The target is the divalent-cation tolerance protein CutA from Insolitispirillum peregrinum.

Target sequence: MSRQTETDVQILYCTAADQQQALAIGQSLVDARLAACVNILGPMTSIYRWEDKTETSVEVAFIVKTTTECVDLAISLIKNMHSYELPCIVTVPVSGGCGDFLSWIRQSVAR

Starting minibinder sequence: SEREEFIRMLEELLAKVEAGEISLESLRERFREILEKMIEDAREKDRKFYEDLVKYLPKMEKEPIAVLINVLIQMLKNQ

Folding the sequences together gives this model.
Amino acid sequence: MSRQTETDVQILYCTAADQQQALAIGQSLVDARLAACVNILGPMTSIYRWEDKTETSVEVAFIVKTTTECVDLAISLIKNMHSYELPCIVTVPVSGGCGDFLSWIRQSVAR
Amino acid sequence: SEREEFIRMLEELLAKVEAGEISLESLRERFREILEKMIEDAREKDRKFYEDLVKYLPKMEKEPIAVLINVLIQMLKNQ
């Protein structure tokens, strides 16, 4: 049995300033077939250090489900639609999962 | 200005897509031509996005291309 540590499916963990921004970005990603789906998780509290001060703010988290082939353009689109100079956009490789669901992701993008 | 000219070219191209007046092959070629001109004039922060679009374009269908043309138009109008 071969050992496989990663698939060609990627999750992007992202934040947005508000729901409206997350919706606009998510809609563009799905309509451009750069994401199979986007899950908007709703408002959250962010705690971070910025310019030597601990800050607290309310943001919106969203998750992008896509493939390795699409991830670079997806990141570029998110960055260009984002209001922040330094937006949170990070990738998480998917090591496995429900095969039918992974196949659906692949079929929904890159077309 | 160069920005206004790019907006005009993109709006004309989008109109052809929406009217069904352009083949997929011609759409990809024309969009690539516009993007290459935009790359020559691009600020550093925009150039990566345009380059990524050019790289991905041969795999795209008409509908996603139209979405991305509209994203570019809005981006340029907001600068």

All structures and binding effects here are computed estimates that await experimental confirmation.

In the L53V variant, predicted recognition of the target is about equal to that of the starting design, which remains the current lead. The binder's Leu53, in helix 3, rests against target Leu73, which the shorter valine only grazes. Binder Tyr56 also loses its hydrogen bond to the target's Ala110 backbone, at little apparent cost.

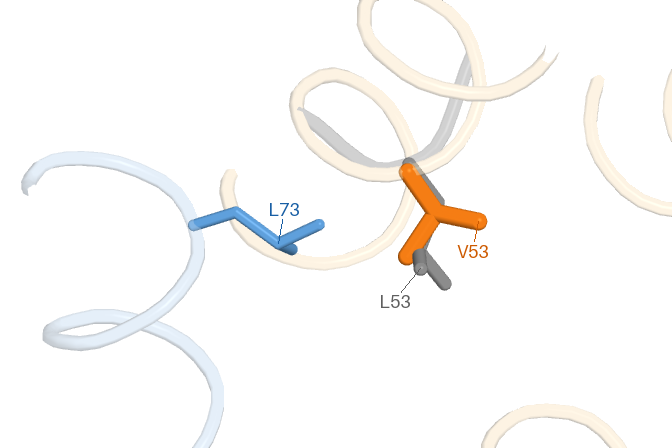
L53V beside target Leu73, with the old side chain gray, the new one orange and target residues blue. Only one of the repeated predictions is pictured each time, with dashes for its possible hydrogen bonds; a bond that most other predictions lack is treated as absent in the text.

By the model's reckoning, the P64N variant is a far weaker binder than the current lead. Pro64, in binder helix 4, sits against target Ala32 and Arg33. Asparagine still meets Arg33 and hydrogen-bonds to the Ala32 backbone, but binder Glu63 loses its salt bridge to Arg33, and binder Glu61 stops leaning on target Arg111. The rigid proline may hold these neighbours in position.

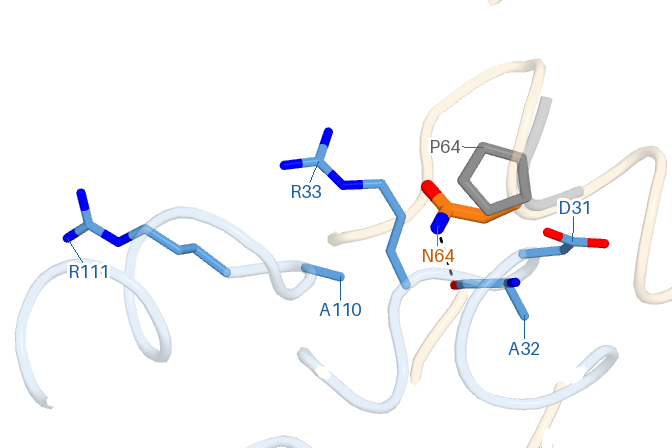
P64N with target Ala32, Arg33 and Arg111.

With Y56W+E63D in place, the binder is expected to bind worse than the current lead. Tryptophan keeps the tyrosine's contacts with target Cys70, Leu73 and Ala110 and adds Glu69, but gives up Leu34 and the Ala110 hydrogen bond. Aspartate, one carbon shorter than glutamate, loses the salt bridge to target Arg33. Either mutation could be responsible.

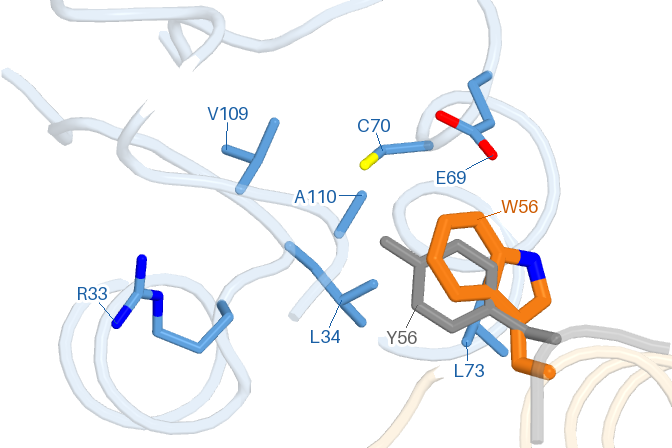
Y56W among target Leu34, Glu69, Cys70, Leu73 and Ala110.

Here R43E+D46Q raises predicted binding, and the variant becomes the current lead. Binder position 43, in a loop, makes no lasting target contact before or after, and position 46, in helix 3, only brushes target Asn80 either way. Neighbouring binder Lys45 now lies against Asn80, which may help, but neither mutation can be credited alone.

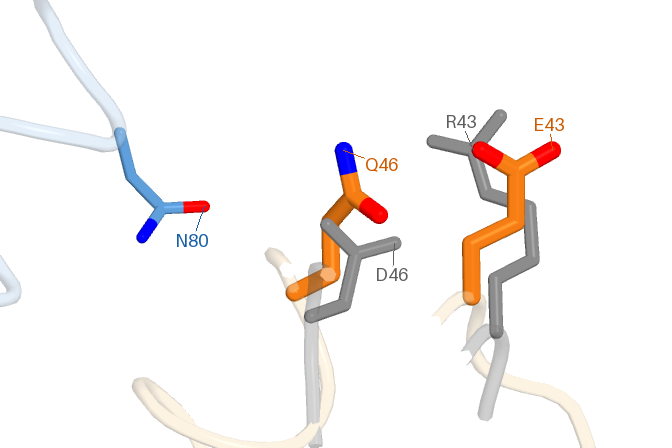
R43E+D46Q with target Asn80.

In the F49K+Y56L variant, modelled recognition is far poorer than in the current lead. Binder Phe49, in helix 3, covers target Leu73, Ser76, Leu77 and Asn80. Lysine keeps only Asn80 and turns to target Lys79, hydrogen-bonding to its backbone, while binder Leu56 meets target Asp72 and Leu73. The binder shifts, and its Asp52 lets go of Leu73 and Ser76. A charged side chain probably suits this largely hydrophobic patch poorly.

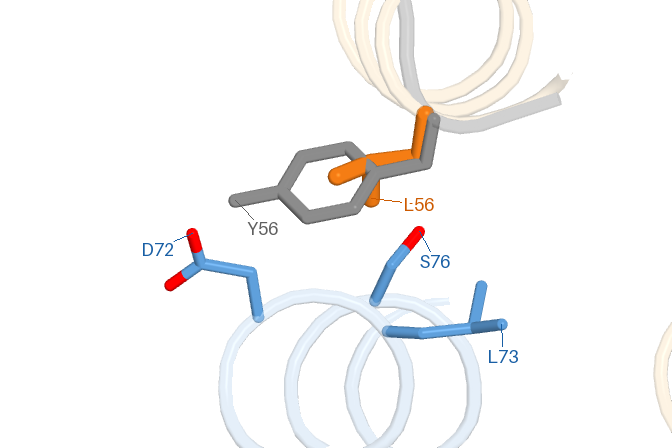
Y56L with target Asp72, Leu73 and Ser76, the old binder superimposed on the new pose.

By the model's reckoning, Y56L alone makes a stronger binder than the current lead, and it is carried forward. In the outgoing lead, this helix 3 tyrosine touches target Cys70 and Leu73, whereas leucine touches Glu69 and Leu73. Binder Lys45 trades its packing against target Asn80 for a backbone hydrogen bond, binder Asp52 meets target Asp72 despite their like charges, and binder Val71 leaves target Met81. The smaller side chain may let the helix settle more comfortably. The result also points to F49K as the source of the previous loss.

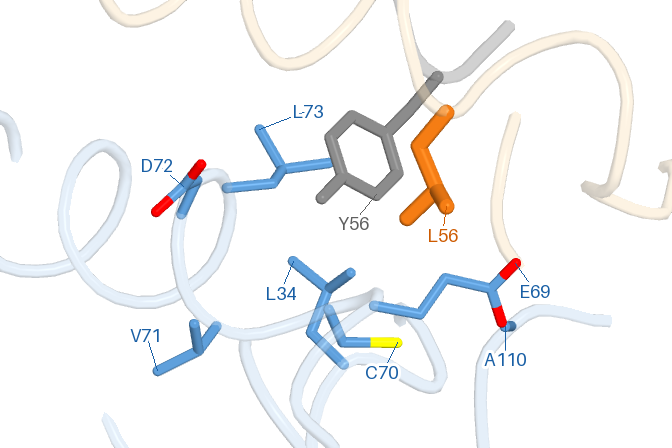
Y56L among target Glu69, Cys70, Asp72 and Leu73.

With E61N in place, the binder is predicted to bind worse than the current lead. Glu61, in a binder loop, pairs backbone to backbone with target Arg111 and, in this lead, forms a salt bridge with target Arg33. Asparagine keeps the pairing and adds a hydrogen bond to the Arg111 backbone, but this apparently cannot make up for the lost charge pair.

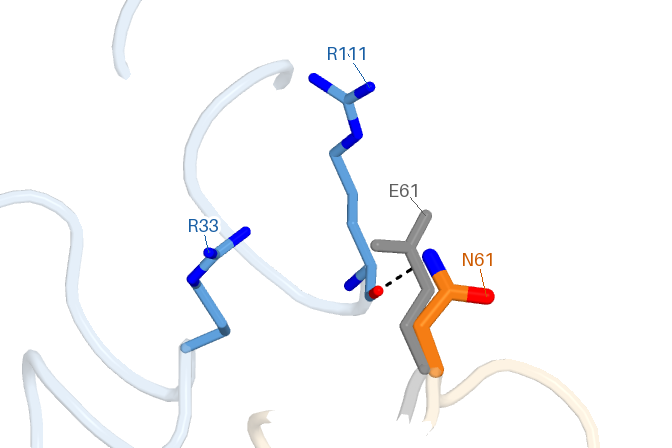
E61N with target Arg33 and Arg111.

Here E2I keeps computed binding roughly steady and is not retained. Neither glutamate nor isoleucine at this helix 1 position engages the target, which probably explains why removing the charge matters so little.

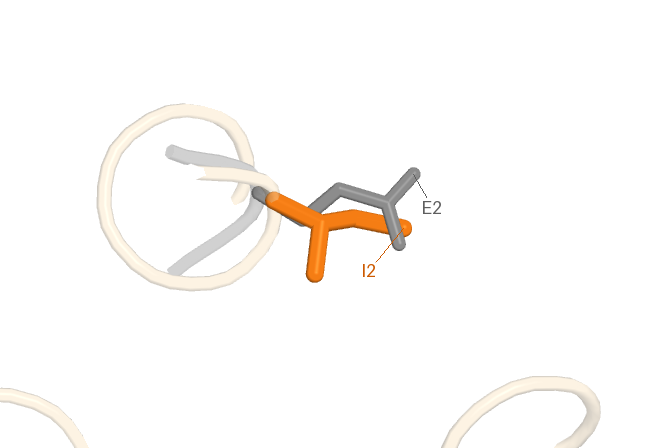
E2I, with no target residue near enough to show.

In the L53V variant, now built on the updated lead, predicted recognition is again about equal, and the lead stands. This time valine sits against target Leu73 just as leucine does, suggesting that either hydrophobic side chain can serve.

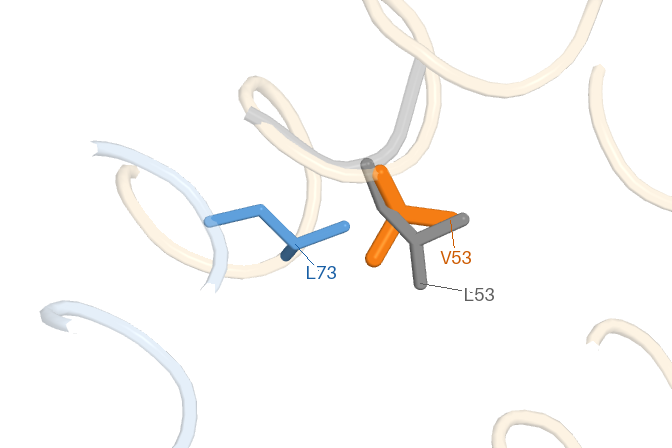
L53V next to target Leu73.

The model rates the F49V+E63D variant a weaker binder than the current lead. Valine only skims target Leu73 and Ser76, leaving Leu77 and Asn80 beyond reach, and aspartate again misses target Arg33. Binder Lys45 and Asp52 lose their respective hydrogen bonds to Asn80 and Ser76, and Lys45 nears the like-charged target Lys79. A new salt bridge from binder Lys48 to target Asp72 seems insufficient compensation, though the two mutations' effects cannot be separated.

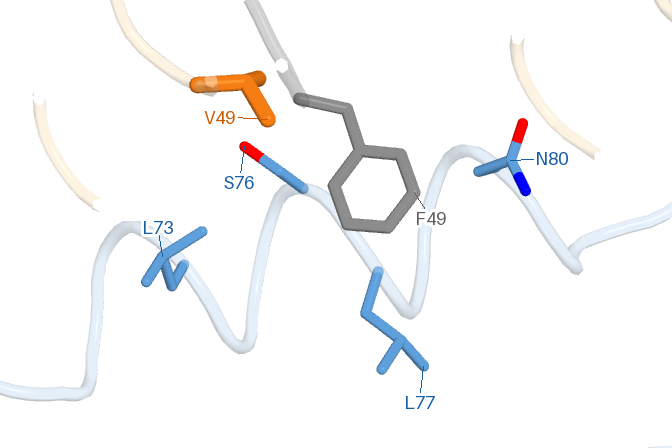
F49V with target Leu73, Ser76, Leu77 and Asn80.

With D41Y+L53V in place, the binder is expected to bind about as well as the current lead, and neither mutation is kept. Binder position 41, in helix 2, has no stable target contact as aspartate or tyrosine, and the valine preserves the contact with target Leu73.

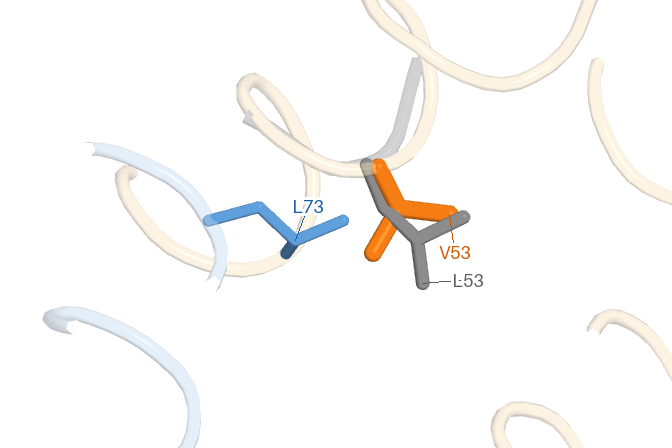
L53V and target Leu73 in the D41Y+L53V variant.

Here R28Q leaves predicted binding about level, so the lead is unchanged. Neither the arginine nor the glutamine at this helix 2 site makes a persistent contact with the target.

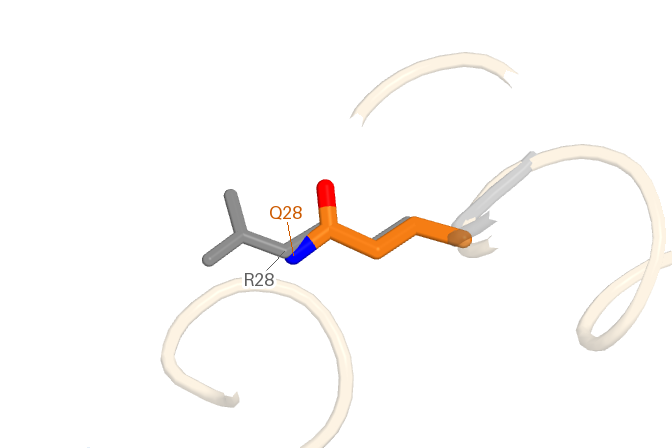
R28Q, with no target residue within drawing range.

In the R28Q+R30Q variant, computed recognition roughly matches that of the current lead, which stays. Both helix 2 positions lack a regular target partner before and after, so their positive charges appear dispensable.

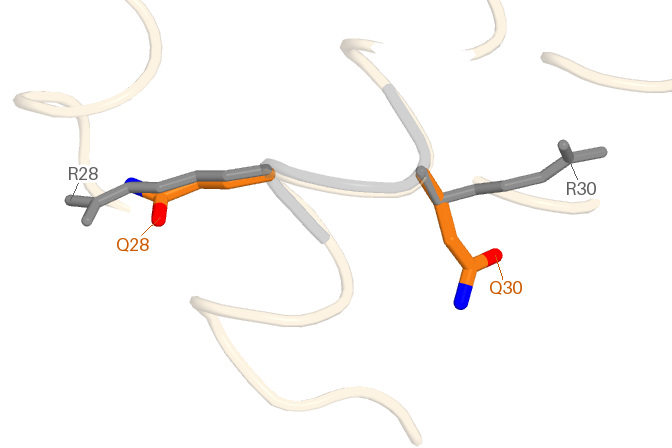
R28Q+R30Q, with no target residue close enough to appear.

By the model's reckoning, K59R+E61R gives a weaker binder than the current lead. At binder position 59, in helix 3, arginine retains the lysine's packing and salt bridge with target Glu69. Binder Arg61 still touches target Arg111 and hydrogen-bonds to its backbone, but the backbone-to-backbone pairing disappears, as do the salt bridges from binder positions 61 and 63 to target Arg33. A charge reversal beside two target arginines is the likelier cause, although it is not tested alone.

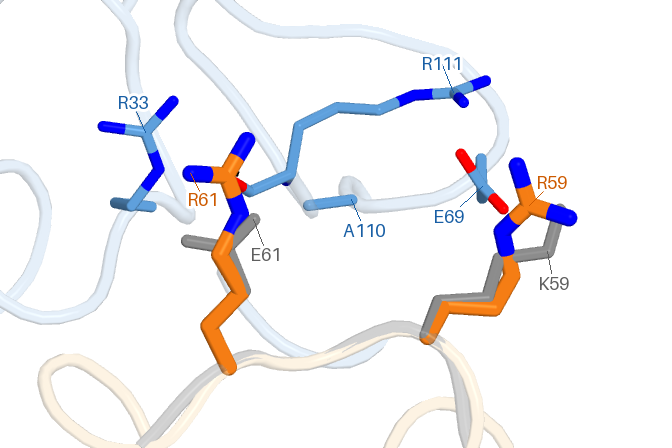
K59R+E61R with target Arg33, Glu69, Ala110 and Arg111.

With Q46H+P64N in place, the binder is predicted to bind far worse than the current lead. In the lead, Gln46 grazes target Asn80 and Pro64 rests on target Ala32 and Arg33. The variant cannot be placed reliably on the target, so there are no new contacts to interpret. The earlier result for P64N alone makes it the main suspect.

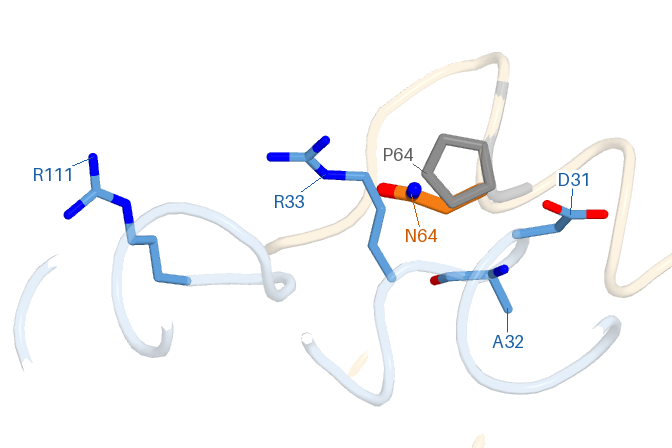
P64N with target Asp31, Ala32, Arg33 and Arg111.

Here L56M+E61L lowers predicted binding relative to the current lead. Methionine keeps target Leu73 but loses Glu69. Leucine in the binder loop holds neither target Arg33 nor Arg111, and binder Glu63 loses its Arg33 salt bridge too, although binder Lys59 now reaches Arg111. The loss of these polar contacts plausibly explains the drop, but L56M may contribute.

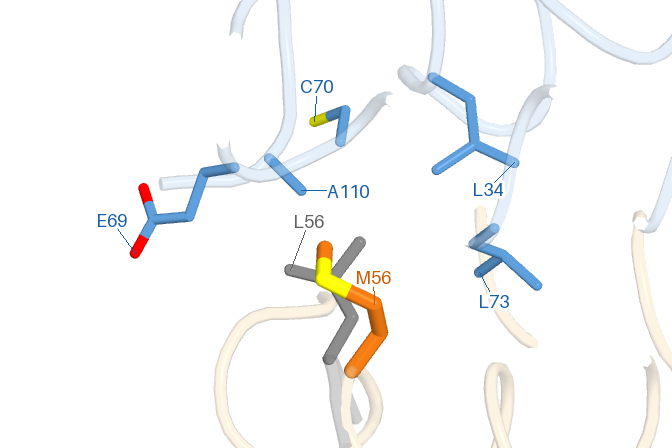
L56M among target Leu34, Glu69, Cys70, Leu73 and Ala110.

The best design overall is R43E+D46Q+Y56L, predicted to bind far better than the starting design, with a confidently modelled interface.

Final sequence: SEREEFIRMLEELLAKVEAGEISLESLRERFREILEKMIEDAEEKQRKFYEDLVKLLPKMEKEPIAVLINVLIQMLKNQ

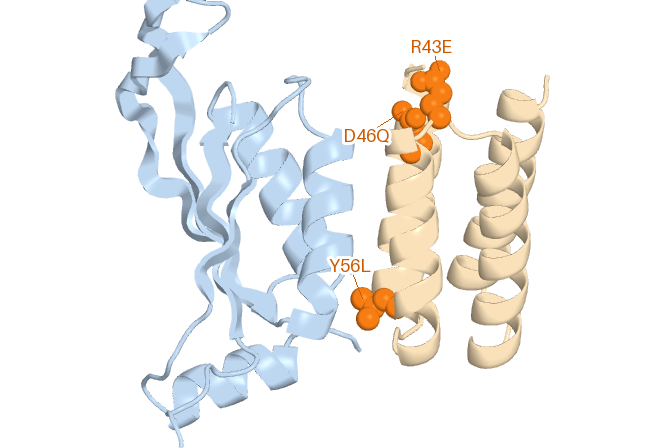
The final complex, with the target pale blue, the binder pale orange and side chains that differ from the start as orange spheres.

The predictions favor a binder whose helix 3 lays hydrophobic side chains around target Leu73: a large aromatic Phe49 that also reaches target Ser76, Leu77 and Asn80, leucine or valine at 53, and leucine rather than tyrosine at 56. Polar contacts line this face, with binder Lys45 and Asp52 hydrogen-bonding to target Asn80 and Ser76, and a positive residue at 59 pairing with target Glu69. Binder Glu43 and Gln46 are favored as a pair, despite little direct contact.

Around target Arg33 and Arg111, the predictions favor glutamates at binder positions 61 and 63, followed by Pro64 against target Ala32 and Arg33. Binder Val67, Leu68 and Met75 complete the interface but are untested. The changes to avoid are replacing Pro64 with asparagine, removing the negative charge at 61 and, on the evidence of combined mutations, shortening Glu63 or making position 49 small or charged. The substitutions tried away from the interface, at binder positions 2, 28, 30 and 41, make little predicted difference.